Interviewer: The target is a pyridoxamine 5'-phosphate oxidase N-terminal domain-containing protein from Actinomycetota.

Target sequence: MASLDDIKNDSRRYGPFAFIATTGTDGEPHLAPVAVNWIGDQVAAFVLATSRKVRNVRQNPRATVHYSVGESTKWDSCIVWGDARIADTTAERRELWDKMGYDLKAFEPGGPESDNHVFLLIDPVRATILRTYGMAGRDSWRRT

Starting minibinder: SDEELLERMRAVAAGPGSSSLSPAERRQLLAQVLRRARDSEAMRDEISDALDEAQVRAGDPATSEEEKQYLIEAVRFILANPDFRLN

Predicted starting complex, target first:
Amino acid sequence: MASLDDIKNDSRRYGPFAFIATTGTDGEPHLAPVAVNWIGDQVAAFVLATSRKVRNVRQNPRATVHYSVGESTKWDSCIVWGDARIADTTAERRELWDKMGYDLKAFEPGGPESDNHVFLLIDPVRATILRTYGMAGRDSWRRT
Amino acid sequence: SDEELLERMRAVAAGPGSSSLSPAERRQLLAQVLRRARDSEAMRDEISDALDEAQVRAGDPATSEEEKQYLIEAVRFILANPDFRLN
Repeated sequence: MASLDDIKNDSRRYGPFAFIATTGTDGEPHLAPVAVNWIGDQVAAFVLATSRKVRNVRQNPRATVHYSVGESTKWDSCIVWGDARIADTTAERRELWDKMGYDLKAFEPGGPESDNHVFLLIDPVRATILRTYGMAGRDSWRRT
Repeated sequence: SDEELLERMRAVAAGPGSSSLSPAERRQLLAQVLRRARDSEAMRDEISDALDEAQVRAGDPATSEEEKQYLIEAVRFILANPDFRLN
């Protein structure tokens, strides 16, 4: 049984982005890569307010984060399922602005005052680490 | 068509050497895409996904500084356009 800290540490092996899966009321899955970081115990992404993932989360507050898979990590995978919300007030944008680990101003020169971007926050419910497609082990975590 | 316009946008977004368009022609193409996005949720979705992907690619250590700057400039151009901004 892994801890949430074990999940957070393993997830950093895959670089700064992950695929985020969301669905809305129409049931159509949306999957796209985004830059992510852990802010406390939540996975955070800085995304466009107009994106499909934002509309989906407002309609259905759930998301799955799948970190990248490739040869450099021996085809390991890390997956986080969570409760999702959109942090879209100016106060929230100011609070989160400096916590993403990369230069947000490069992509949003208006800074946290601009409402072109919002933060997608994912509070983990469960997570799994698979090593080499699960052939070399599996660890899981669940929120109690 | 919206599909043809998106394919041209994706070619420009693939990198600085991936299109024969001049800088002025690229700006004109993006402006055309953005005008269409004002009236099309599907087009806005595609642009938003492309911009989120640009941030991913610009953050990749393997991405050259030239390509990183190209991506940043494209994102900033789109975000500065009033046809894309939220009310």

Designer: All structures and outcomes here are computed predictions, not measurements.

Interviewer: The first mutant is G59L+R85K. Binder G59 only grazes target P16, and binder R85 grazes target N116. What happens?

Designer: It is expected to be a much stronger binder and becomes the working design. L59 packs against target F17, Y102 and F107, while K85 still only grazes N116. Filling an aromatic patch with leucine probably explains the gain, though neither mutation is tested alone.

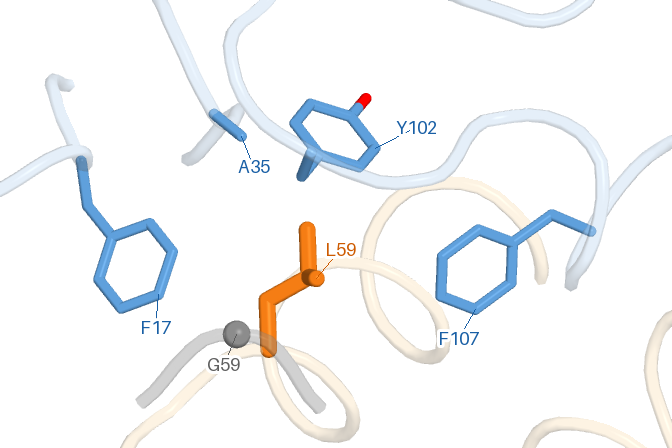
G59L near target F17, Y102 and F107, with the old side chain gray, the new one orange and target residues blue. Dashes in these pictures mark polar contacts in a single prediction; a bond that most other predictions lack is treated as absent in the text.

Interviewer: What about S48E+Q55G+D60N? S48 nestles against target L48, T50 and S51, hydrogen bonding to T50. Q55 touches target F107 and bonds to H117; D60 touches target F17.

Designer: The calculation strongly disfavors it and finds no reliable binding arrangement. Glutamate may crowd the serine's site, while glycine removes a contacting side chain and could loosen the helix.

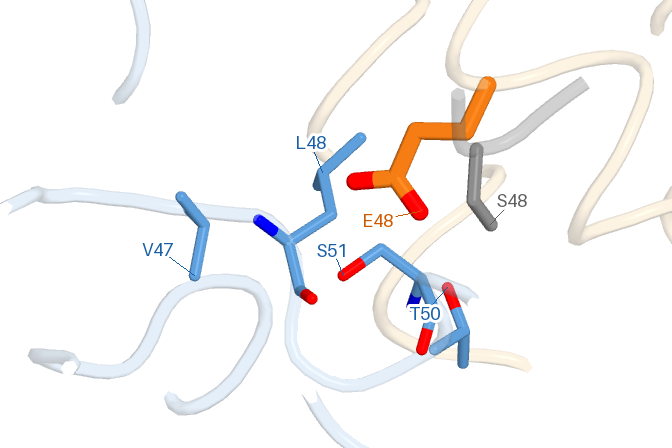
S48E overlaid on the working design's pose, near target L48, T50 and S51.

Interviewer: In D45N+D52Y, D45 gives up a salt bridge to target R55. D52 has one to target K53, packs against V47 and L48, and bonds to L48's backbone.

Designer: This is expected to be a far weaker binder, with no trustworthy pose. Both negative charges disappear, and tyrosine may be too bulky for the aspartate's niche.

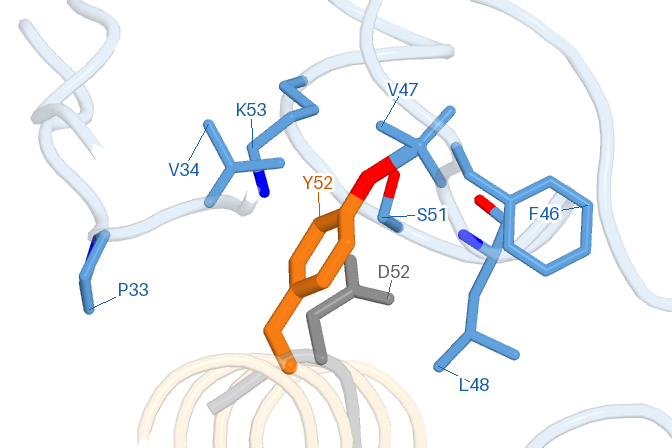
D52Y beside target V47, L48 and K53.

Interviewer: And E53D+V56E+D60N? E53 rests on target P33, V56 on F17, P33 and V34, and D60 on F17.

Designer: It is heavily disfavored by the calculation. D53 loses steady contact and N60 only brushes target F17. E56 keeps target P33 and V34 and bonds to A35's backbone, but leaves F17. Placing a charge on this nonpolar patch is probably costly.

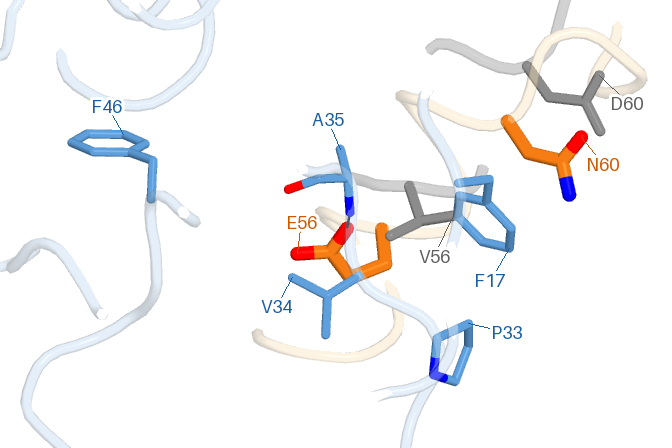
V56E and D60N near target F17, P33, V34 and A35.

Interviewer: How does L59I+I72F fare? L59 lies on target F17, Y102 and F107, and I72 on target A106 and F107.

Designer: The calculation rates it about even, so the working design stays. I59 shifts to target P16, A35 and Y102, while F72 keeps the isoleucine's partners. Both sites seem to accept another hydrophobic shape, unless the effects cancel.

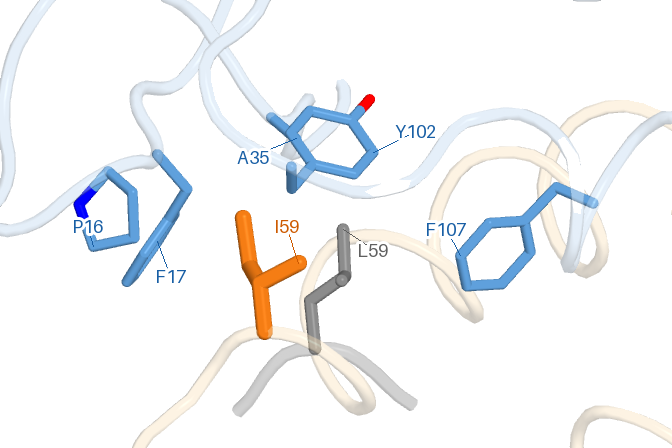
L59I among target P16, F17, A35, Y102 and F107.

Interviewer: Take D49M+E53N. D49 bonds to target H30 and R52's backbone and pairs with K53; E53 touches target P33.

Designer: A weaker binder is expected. M49 makes no lasting contact, and N53 hardly reaches target P33. Methionine cannot replace the aspartate's polar bonds, which may account for the decline.

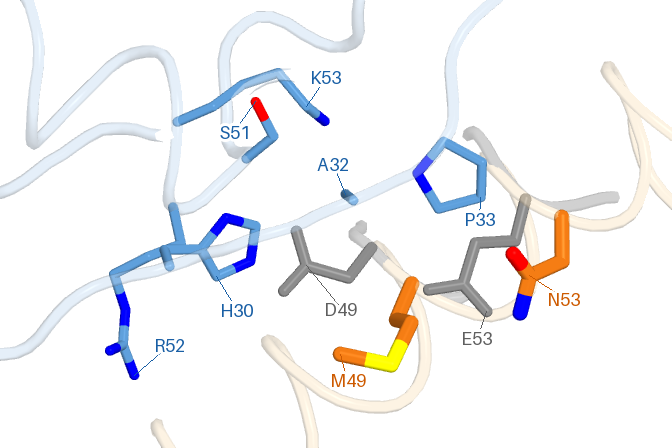
D49M and E53N near target H30, P33, R52 and K53.

Interviewer: What of D45H+D60A+F84Y? D45 pairs with target R55, D60 touches target F17, and F84 skims target T50.

Designer: The calculation disfavors it sharply, and the binder has no dependable placement. Removing acids, including one facing arginine, may hurt, but no individual mutation can be blamed.

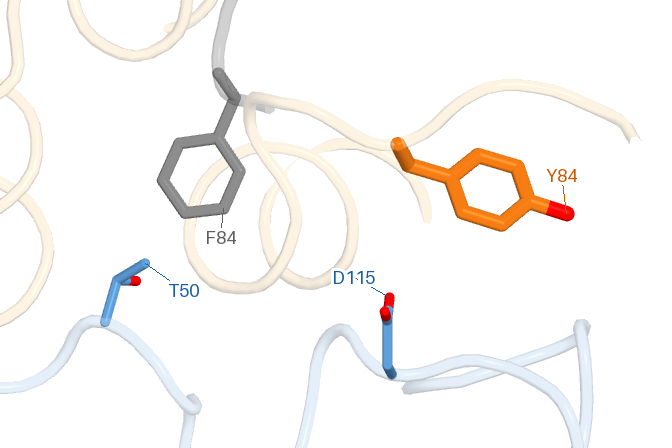
F84Y superimposed on the working design's pose, near target T50 and D115.

Interviewer: R44M+R76Q replaces two arginines. R44 touches target T50; R76 bonds to the backbone of target K105 and A106 and packs on A106 and P109.

Designer: This one is favored by the calculation and becomes the working design. M44 still touches target T50, and Q76 keeps the A106 bond and P109 contact. Shedding positive charge near the target's basic residues might help, but the contacts offer no clear explanation.

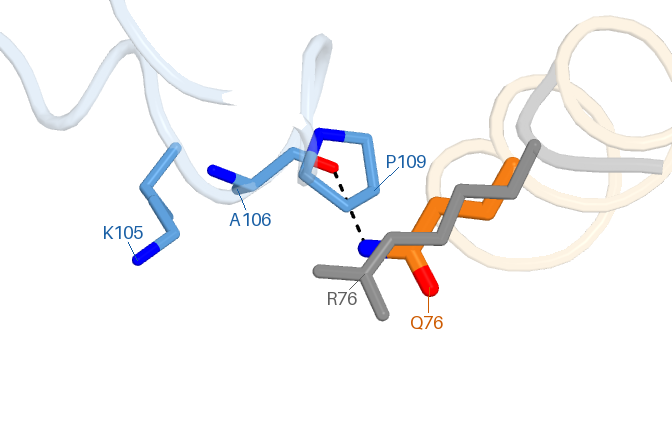
R76Q beside target K105, A106 and P109.

Interviewer: And S48F+Q76I+F84T? S48 bonds to target T50, Q76 bonds to target A106's backbone, and F84 now packs on target L48.

Designer: It is expected to be a much weaker binder. F48 touches target L48 and T50 without the hydrogen bond, I76 retains only P109, and T84 just skims T50. Binder D49 also loses its salt bridge to target K53, so the phenyl ring may be displacing the helix.

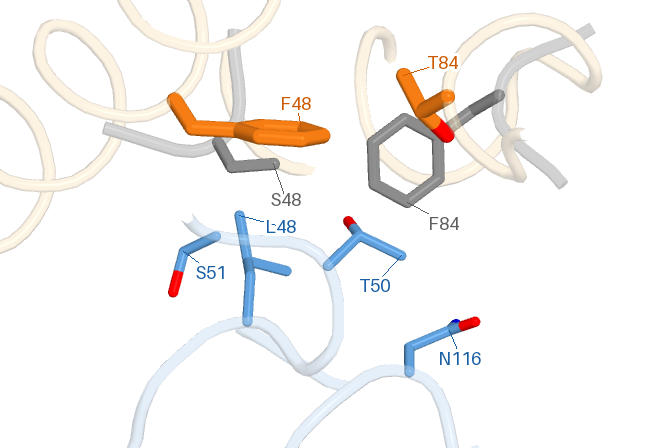
S48F and F84T near target L48, T50, S51 and N116.

Interviewer: Consider Q55K+I72K+L86P. Q55 bonds to target Y102 and F46's backbone and touches F107. I72 covers target A106 and F107, while L86 has no stable partner.

Designer: The calculation disfavors it. K55 trades target Y102 for H117, K72 keeps the isoleucine's neighbors, and P86 reaches target T50. Contacts largely survive, so the cost may lie in putting charged lysines around the target's hydrophobic F107.

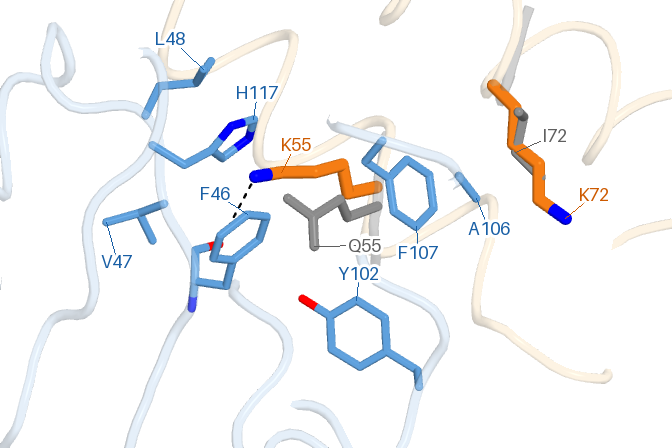
Q55K and I72K near target F46, Y102, A106, F107 and H117.

Interviewer: What does L51Y+D52A+L59P do? L51 packs on target L48, D52 holds target K53 and L48's backbone, and L59 touches target Y102.

Designer: A far weaker binder is expected, and no convincing complex emerges. Alanine cannot make the aspartate's bonds, proline tends to break helices, and tyrosine adds bulk. Any of these could contribute.

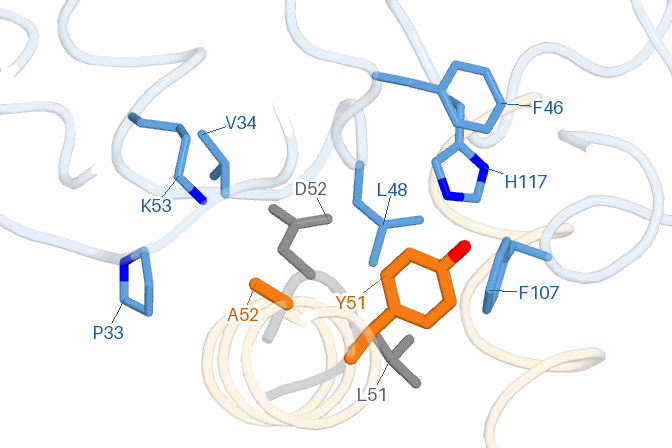
D52A and L51Y placed on the working design's pose, near target L48, K53 and F107.

Interviewer: How about D49F+L79V? D49 engages target H30 and K53, and L79 packs on target E108 and N116.

Designer: It is disfavored by the calculation. F49 touches only target A32. V79 leaves target E108, though it keeps N116 and bonds to it through its own backbone. Lost polar bonds and a shorter reach are both plausible causes.

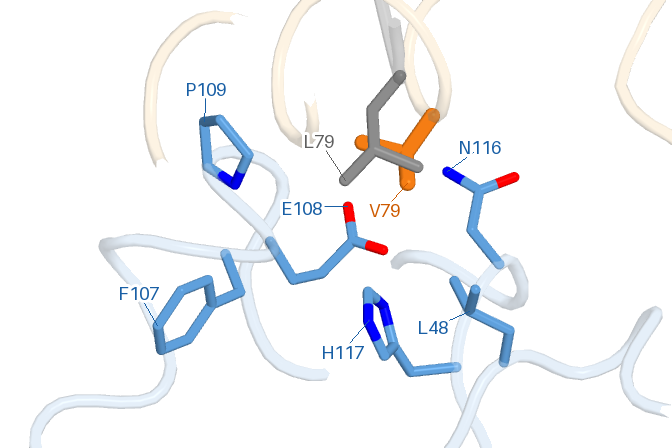
L79V near target E108, P109 and N116.

Interviewer: Then V56Y+Q76R+K85R. V56 sits on target F17, P33 and V34; Q76 contacts target A106 and P109; K85 now bonds to target D115 and N116.

Designer: The mutant is expected to be a weaker binder. Y56 and R85 keep those partners, and R76 regains target K105's backbone. Tyrosine's bulk or the restored charge at 76 may matter, but the contacts leave the cause unclear.

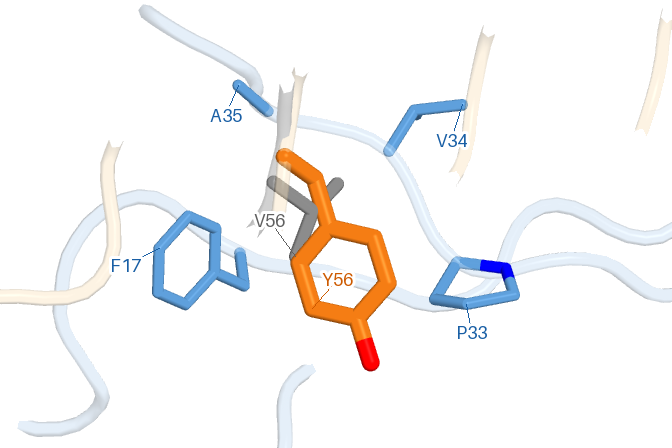
V56Y beside target F17, P33, V34 and A35.

Interviewer: What happens with S48F+D52Q+I72F? S48 bonds to target T50, D52 to target K53 and L48's backbone, and I72 touches target A106 and F107.

Designer: The calculation strongly disfavors it, leaving the pose uncertain. F72 appeared earlier in a mutant that held level, so suspicion falls on the bulk at 48 and the lost charge at 52.

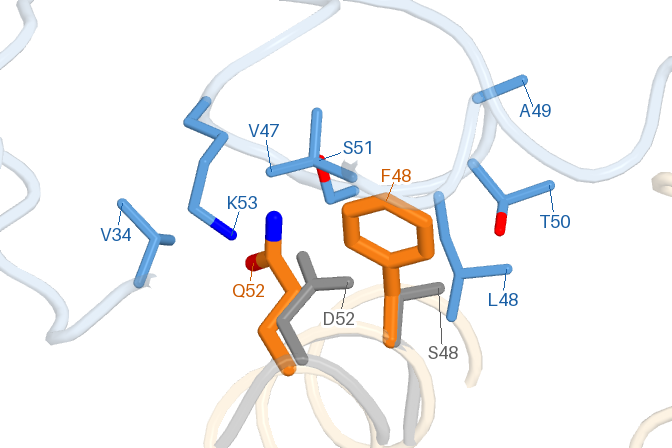
D52Q and S48F overlaid on the working design's pose, near target L48, T50 and K53.

Interviewer: And D45Q+K85E+L86P? D45 touches target R52 and pairs with R55. K85 pairs with target D115 and bonds to N116, while L86 makes no steady contact.

Designer: It is expected to be a stronger binder and becomes the working design. Q45 still packs on target R52, E85 merely grazes T50, and binder P86 and F84 settle against target N116. The salt bridges at 45 and 85 vanish, as does binder D49's, so they appear dispensable here. Proline may steady the tail, though it also appeared in a disfavored mutant.

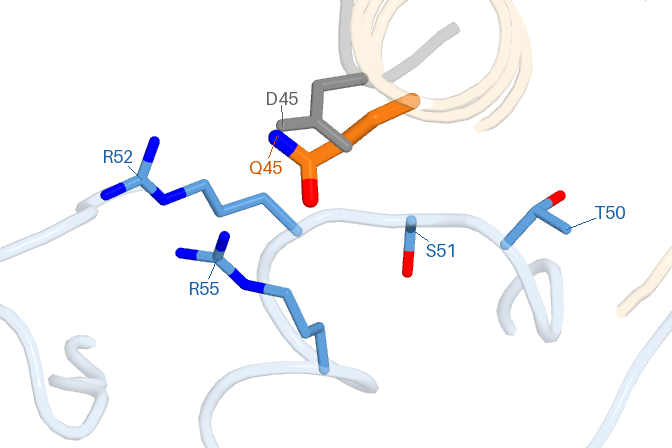
D45Q beside target T50, R52 and R55.

Interviewer: What about S48T+D49F? S48 fits against target L48, T50 and S51, bonding to T50, and D49 bonds to target R52's backbone.

Designer: It is heavily disfavored by the calculation, with no credible pose. Threonine keeps a hydroxyl, but its methyl may not fit. Since F49 also featured in an earlier setback, the blame may be shared.

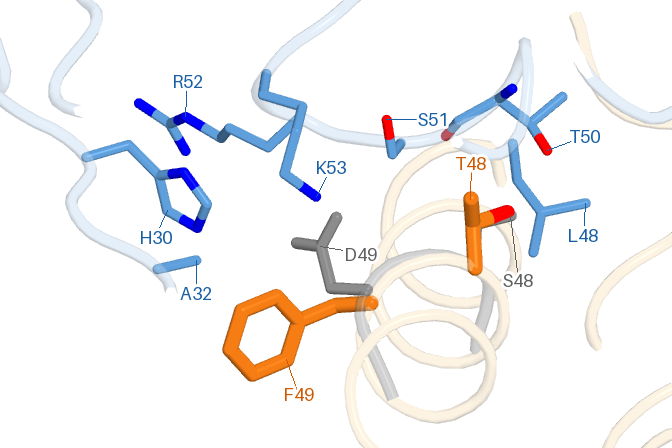
S48T and D49F superimposed on the working design's pose, near target T50, S51 and R52.

Interviewer: And S48R+D52N? S48 has its bond to target T50, and D52 its bonds to target K53 and L48's backbone.

Designer: A much weaker binder is expected, again without a reliable placement. Asparagine keeps the aspartate's size but loses its charge, and arginine brings bulk and positive charge toward an already basic surface, both likely penalties.

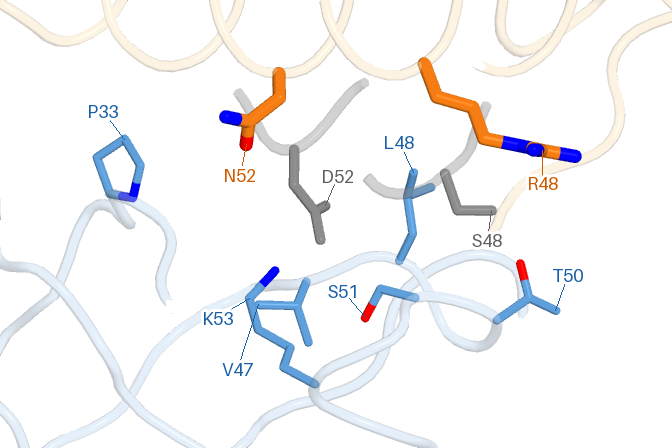
D52N and S48R near target L48, T50, S51 and K53.

Interviewer: How does Q45D+A54V turn out? Q45 packs on target R52, and A54 has no regular target contact.

Designer: The calculation disfavors it. D45 forms salt bridges with target R52 and R55, while V54 still has no steady partner. Valine suits helices less than alanine does, and exposed salt bridges may add little, but the two effects cannot be separated.

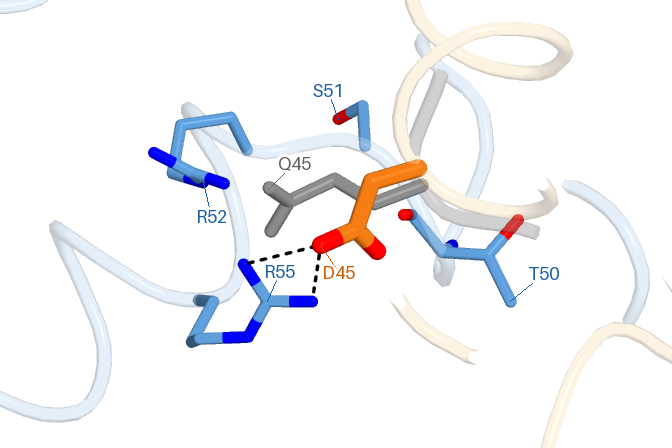
Q45D beside target R52 and R55.

Interviewer: Which design is best overall?

Designer: The one carrying R44M+D45Q+G59L+R76Q+R85E+L86P relative to the start. It is expected to be a far stronger binder, with a confidently modelled interface.

Its sequence: SDEELLERMRAVAAGPGSSSLSPAERRQLLAQVLRRARDSEAMMQEISDALDEAQVRALDPATSEEEKQYLIEAVQFILANPDFEPN

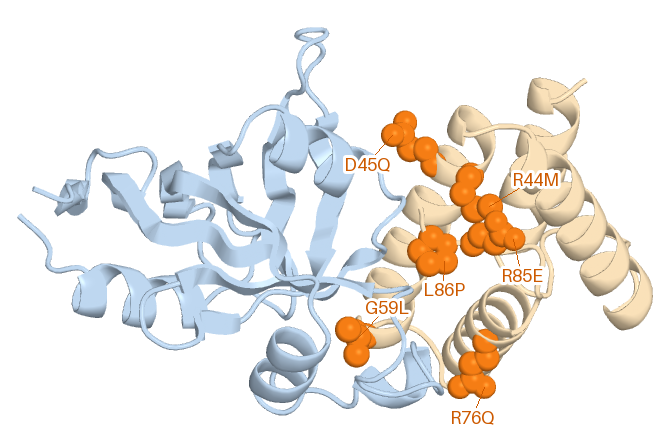
The final complex, with the target pale blue, the binder pale orange and side chains changed from the start as orange spheres.

Interviewer: What does this target want from a binder?

Designer: The predictions favor a helix with a small hydroxyl at 48, bonding to target T50, and aspartate at 52, meeting target K53 and L48's backbone. Every mutant altering either fares far worse, though always alongside other mutations. Aspartate at 49 is also preferred over hydrophobic replacements.

They favor nonpolar packing nearby: binder L51 on target L48, V56 on target F17, P33 and V34, and L59 and I72 around target F107, with Q55 bonding to target Y102. At the edges, neutral M44, Q45 and Q76 serve well, while binder L79, F84 and P86 gather around target N116.

They argue against bulk at 48, losing the charge at 52, adding charges on the hydrophobic patches, proline within the binding helix, and assuming that more salt bridges make a better design.